# Binder edits at the helical face of a Flavobacteriales lipoprotein

The binder covered a largely helical surface on a lipoprotein from a Flavobacteriales bacterium, where methionines, leucines and aromatic rings lay among polar and charged side chains. All structures and outcomes described here came from computational prediction, and real binding may differ.

Target sequence: MKLLKTLCMLVILLTACNNIGTKKLTPYDAAQQACECMKLSKDSSEDGVQSFKDCNTKTTDMISEYKDDPEWMGKWREELMKILKDCMSE

Starting binder, 90 residues: DEEEEEIEEEFKKVEEFFFYLENLLDTNKDGKFTPREIKKLKEMKKAVDKALEELEKRKKDDEKTKKRIQIVKEAYFLVDTLLFMYELQQ

Backbone model:
Amino acid sequence: MKLLKTLCMLVILLTACNNIGTKKLTPYDAAQQACECMKLSKDSSEDGVQSFKDCNTKTTDMISEYKDDPEWMGKWREELMKILKDCMSE
Amino acid sequence: DEEEEEIEEEFKKVEEFFFYLENLLDTNKDGKFTPREIKKLKEMKKAVDKALEELEKRKKDDEKTKKRIQIVKEAYFLVDTLLFMYELQQ
Repeated sequence: MKLLKTLCMLVILLTACNNIGTKKLTPYDAAQQACECMKLSKDSSEDGVQSFKDCNTKTTDMISEYKDDPEWMGKWREELMKILKDCMSE
Repeated sequence: DEEEEEIEEEFKKVEEFFFYLENLLDTNKDGKFTPREIKKLKEMKKAVDKALEELEKRKKDDEKTKKRIQIVKEAYFLVDTLLFMYELQQ
């Protein structure tokens, strides 16, 4: 039963292709995503603090894909610093 | 009132952290931090985590407590983000 193994490999490749062709995370978008996490901090729900921490973790996981791209990382730091005070007041 | 004094002392520490964080960001725009600076950031994260949990436990619905929770969340966001930048450069 080698055919099932081959089908699993094809599914994995299709997932990778979808990520390449349709998902481009810009430094600006990543900074805006972090800003959206701050807006969750104003949620008065029972899990508001935990939702905020979970949002931060998800955002950092997305950014980690670009850790070996110093230009992308530098632009992300710049964009975040520009909007940081506005995000906290929103 | 005795619990309020404890919270006042913890909140004063968080306000001092903001002053340190602003200077750190101005000094280290390239995102390179010394081991001493990283140790300080880790200490700040522990203190901010504790302050946030204690303010959430009290869950007072007054404006003073709401403002304090928001300020502590801002400190959490800054410290967590700076430590994440350091971890990515390792």

At the start, the binder's third helix made most of the contacts, running from the target's Ser41 past Phe52 and Leu84 to Trp76. Its second helix met the target's Val49 and Lys53, and its first reached Met81. Each trial edited the best binder so far, called the baseline.

## Trial 1

Lys73Tyr, Glu74Gln, Leu78Pro and Met85Arg, all in the third helix, together weakened predicted binding. Lys73 had hydrogen-bonded to the backbone of the target's Ser41, while the other positions lay against its Met88, Leu84, Trp76 and Arg77. No reliable pose emerged. Proline may have disrupted the helix, although its effect was not isolated.

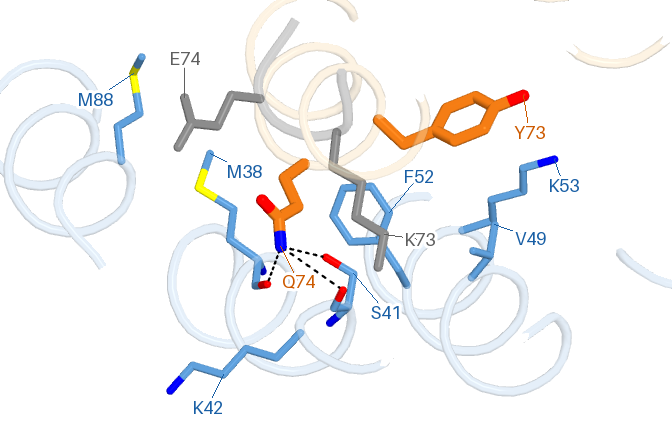
Lys73Tyr and Glu74Gln near the target's Ser41 and Met88, with old side chains in gray, new ones in orange and target residues in blue. Only one of the repeated predictions is pictured each time, with dashes for its possible hydrogen bonds; only those that persist from model to model count as bonds in the text.

## Trial 2

With Leu52Val, Lys73Ser, Glu74Met and Tyr76Trp, predicted affinity fell. Leu52, in the second helix, had rested on the target's Val49, and Tyr76, in the third, on its Phe52 and Lys53. Shortening one side chain and enlarging the other might have spoiled the fit, but the complex was too uncertain to show this.

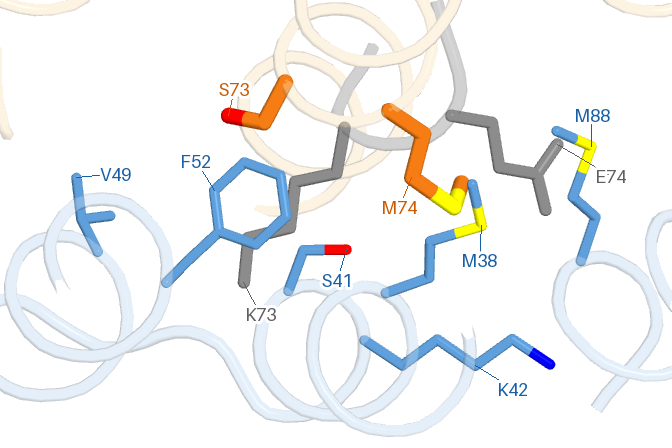
Lys73Ser and Glu74Met beside the target's Ser41, Phe52 and Met88.

## Trial 3

Leu52Lys, Lys59Glu, Tyr76Arg and Phe84Tyr reduced predicted binding. The binder could not be placed confidently. Positive charges had replaced packing residues near the target's Val49 and Lys53, and a hydroxyl was added to the ring contacting its Thr60, Ile63 and Trp76; either could have been costly. Lys59, in a loop, had made no stable contact.

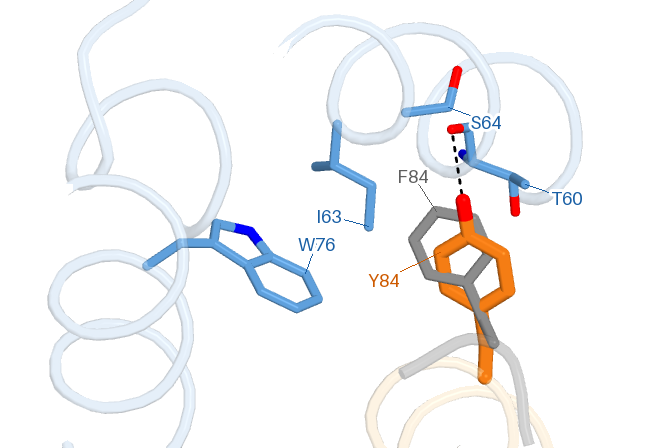
Phe84Tyr among the target's Thr60, Ile63 and Trp76.

## Trial 4

Predicted binding was weaker after Asp30Phe, Gln70Tyr, Tyr76Leu and Asp80Ala. Asp30, Gln70 and Asp80 had only grazed the target, whereas Tyr76 had lain against its Phe52 and Lys53. Losing that ring was one possible cause, though no dependable pose was obtained.

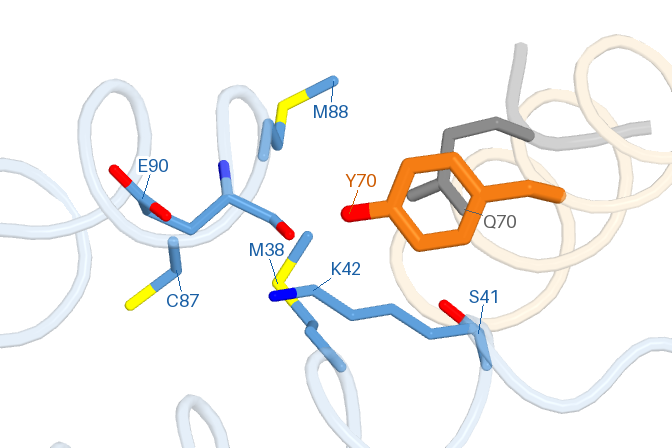
Gln70Tyr near the target's Met38, Lys42 and Met88.

## Trial 5

Gln70Lys left predicted binding essentially unchanged. Glutamine at this third-helix position had brushed the target's Met38, Ser41, Lys42 and Met88; lysine settled against Lys42. Like-charge repulsion may have offset the added packing. The starting design remained the baseline.

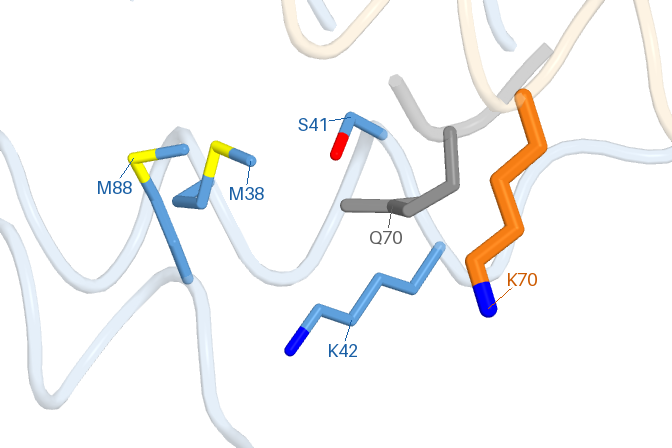
Gln70Lys with the target's Met38, Ser41, Lys42 and Met88.

## Trial 6

Asp26Glu and Lys29Ser improved predicted binding. Neither original residue had touched the target consistently. The longer Glu26, in the first helix, reached the target's Met81, while Ser29, in the following loop, lightly touched its Arg77. Added packing or the removal of a positive charge near that arginine could have helped. Both edits entered the baseline.

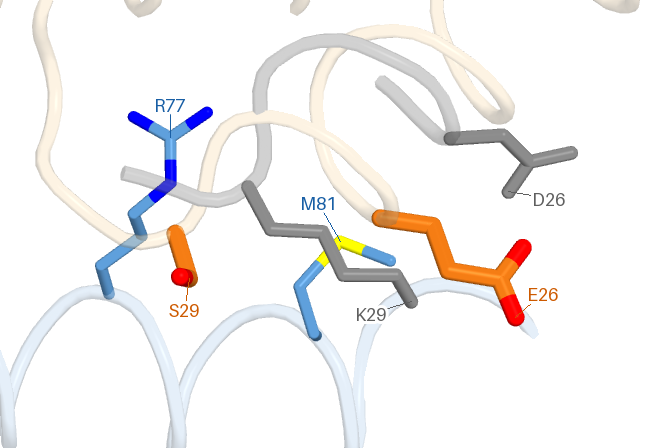
Lys29Ser and Asp26Glu beside the target's Arg77 and Met81.

## Trial 7

Under Phe33Tyr and Tyr76Pro, predicted affinity fell sharply. The loop residue Phe33 had lacked a steady contact, but proline removed the ring facing the target's Phe52 and Lys53. It also lacks the amide hydrogen needed within a helix, plausibly explaining why the pose became unreliable.

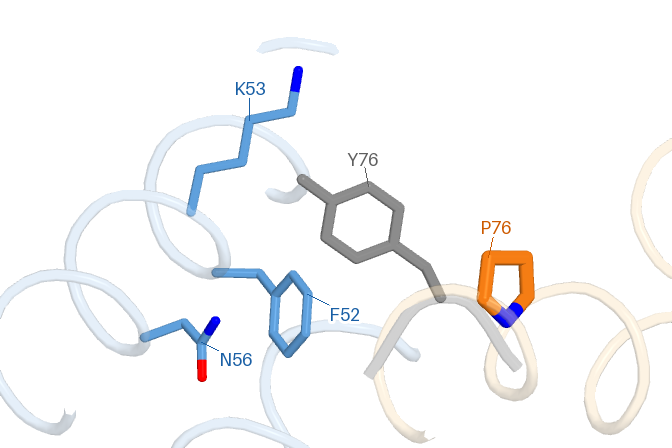
Tyr76Pro near the target's Phe52, Lys53 and Asn56.

## Trial 8

Glu22Asn, Leu25Arg, Gln70Leu and Phe77Tyr made predicted binding much weaker. Glu22 had been peripheral and Gln70 had met the target's Lys42. Leu25, in the first helix, had covered its Met81, and Phe77, in the third, its Ala34 and Met38. Adding charge or a hydroxyl at these nonpolar contacts may have hurt, but no trustworthy complex was available to check.

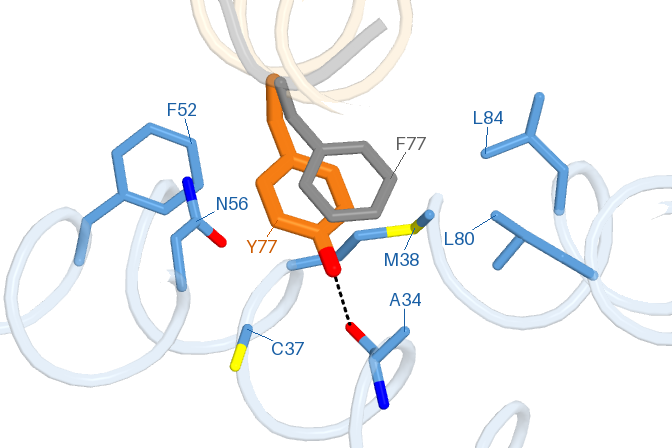
Phe77Tyr among the target's Ala34, Met38, Phe52 and Leu84.

## Trial 9

Predicted binding was reduced by Tyr76Phe and Phe77Leu, and the binder's placement became uncertain. The original rings had contacted the target's Phe52 and Lys53, and Ala34 and Met38, respectively. Both replacements were hydrophobic, suggesting that hydrophobicity alone was insufficient here.

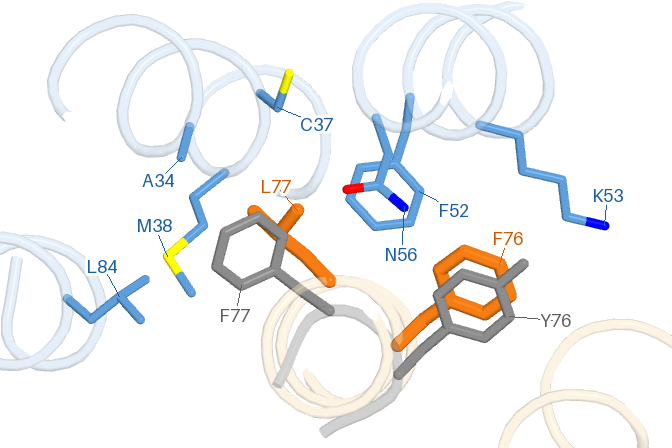
Phe77Leu and Tyr76Phe near the target's Met38, Phe52 and Lys53.

## Trial 10

Glu26Arg, Phe33Thr, Lys73Arg and Leu82Met brought a large fall in predicted affinity. Glu26 had packed against the target's Met81, and Lys73 against its Ser41 and Phe52; the other positions had no persistent contacts. Arg26 might have been repelled by the target's Arg77, but without a credible pose the cause remained open.

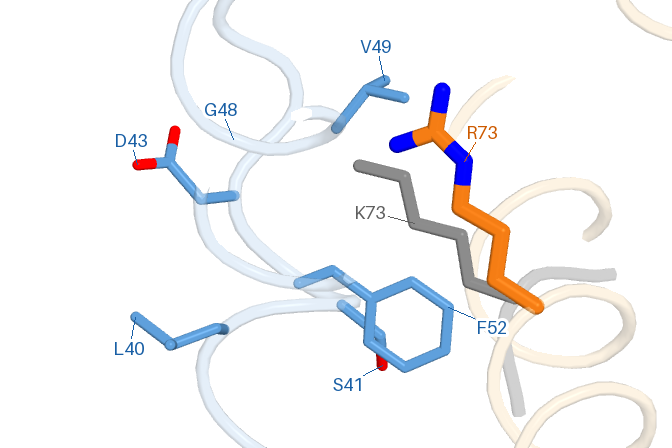
Lys73Arg beside the target's Ser41, Val49 and Phe52.

## Trial 11

Leu25Pro with Lys73Glu greatly reduced predicted binding, leaving no well-defined complex. Proline replaced the leucine on the target's Met81 and may have distorted the first helix. Glutamate reversed the charge beside the target's Ser41 and Phe52, near its acidic Asp43. Their effects could not be separated.

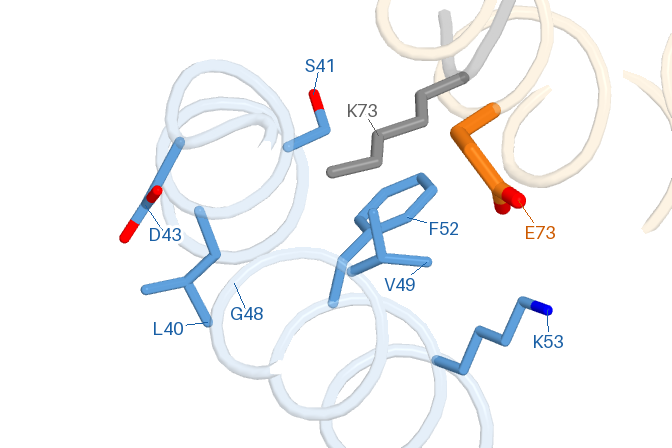
Lys73Glu near the target's Ser41, Asp43 and Phe52.

## Trial 12

Met85Gln alone weakened predicted binding. Methionine, late in the third helix, had lain against the target's Trp76 and Arg77. Glutamine is similar in length but polar, and gave no convincing pose. Together with the earlier arginine variant, this suggested a preference for a nonpolar side chain.

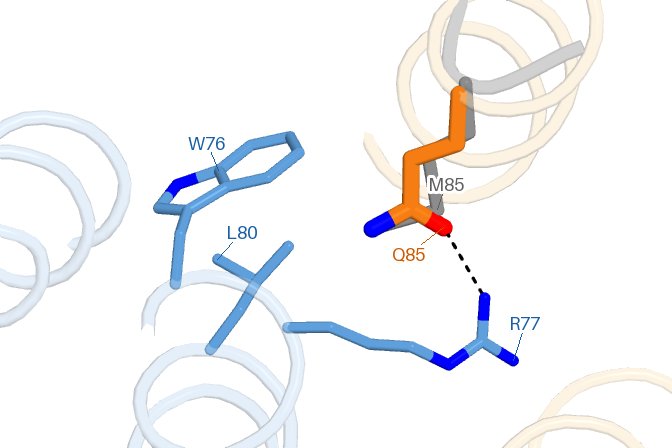
Met85Gln with the target's Trp76, Arg77 and Leu80.

## Trial 13

Predicted affinity fell steeply with Leu78Glu. Leucine had packed against the target's Leu84, between its Met81 and Met88. The new pose was unresolved, but burying a carboxylate in this nonpolar patch would probably have cost hydration with little in return.

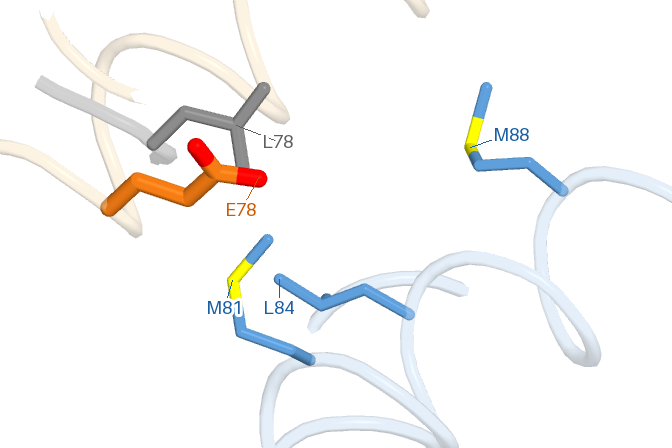
Leu78Glu facing the target's Met81, Leu84 and Met88.

## Trial 14

Phe77Thr strengthened predicted binding. Phenylalanine had contacted the target's Ala34 and Met38; threonine packed against Met38, Ser41, Phe52 and Met88 and hydrogen-bonded to Ser41. A compact side chain with a hydroxyl may have fitted better than phenylalanine, or the tyrosine and leucine tried in combinations.

The pose also shifted. The binder's Leu25 gained contact with the target's Lys85, Asn28 with Met81, and Asp30 with Arg77 through a backbone hydrogen bond. Meanwhile, the binder's Glu26, Lys73 and Glu74 lost contact with the target's Met81, Phe52 and Met38, respectively. Thr77 was carried forward.

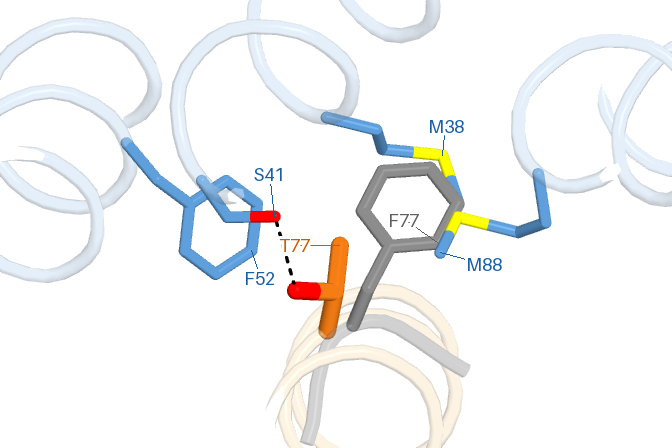
Phe77Thr, with the old binder superimposed on the new pose, among the target's Met38, Ser41, Phe52 and Met88.

## Trial 15

After Asn28Asp and Phe84Ser, predicted binding was weaker. Asn28 had packed against the target's Met81, which aspartate only skimmed. Phe84 had covered the target's Asn56, Thr59 and Trp76, whereas serine hardly reached Asn56 and Thr60. The binder's Gln70 and Tyr76 gained contacts, while Thr77 stopped packing against the target's Ser41. Lost packing at the edited sites probably outweighed the gains.

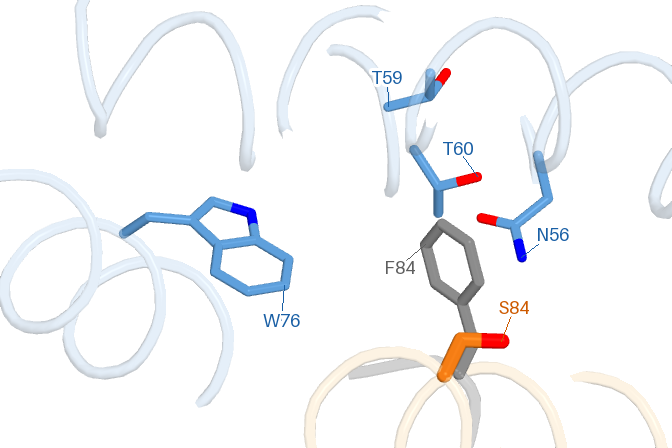
Phe84Ser near the target's Asn56, Thr59, Thr60 and Trp76.

## Trial 16

With Lys32Asn, Glu56Phe, Lys57Glu and Lys73Val, predicted affinity rose. In the loop, Asn32 hydrogen-bonded to the target's Arg77, where lysine had placed a like charge. In the second helix, Phe56 covered the target's Ser45, Glu46 and Val49, where glutamate had made no lasting contact; position 57 stayed unengaged.

Val73 gave up lysine's hydrogen bond to the backbone of the target's Ser45, but kept Val49 and added packing against Ser41 and Ser44. The binder's Ile69 also reached the target's Ser44, while Thr77 lost its packing against Ser41. Relieved repulsion and broader packing may both have contributed, though no edit was isolated. All four were retained.

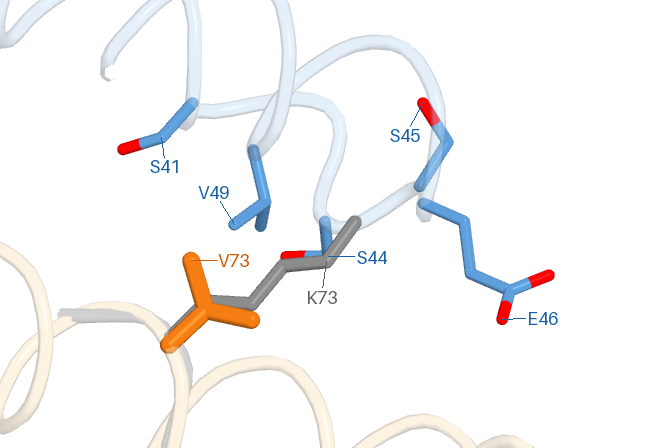
Lys73Val beside the target's Ser41, Ser44, Ser45 and Val49.

## What the predictions favored

The best design combined Asp26Glu, Lys29Ser, Lys32Asn, Glu56Phe, Lys57Glu, Lys73Val and Phe77Thr. Its predicted binding was much stronger than the starting design's, and its interface was modelled with confidence.

Final binder: DEEEEEIEEEFKKVEEFFFYLENLLETNSDGNFTPREIKKLKEMKKAVDKALEELFERKKDDEKTKKRIQIVVEAYTLVDTLLFMYELQQ

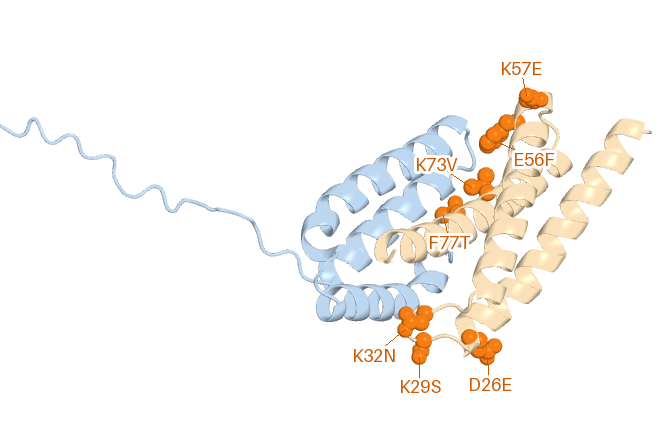
The final complex, with the target in pale blue, the binder in pale orange and side chains differing from the start as orange spheres.

The third helix carried most of the interface, and single edits gave the clearest guidance. The predictions favored nonpolar Leu78 against the target's Leu84 and Met88, nonpolar Met85 against its Trp76 and Arg77, and a small, hydrogen-bonding Thr77 beside its Ser41.

Combined edits gave more tentative support to aromatic Tyr76 and Phe84 against the target's Phe52 and Trp76, respectively, and to hydrophobic Phe56 and Val73 around its Val49. They also favored keeping Leu25 by the target's Leu84 and Lys85, with neutral, polar loop residues near its Arg77. The predictions argued against prolines in the contacting helices, charged or polar replacements at binder positions 78 and 85, and lysines facing the target's Arg77.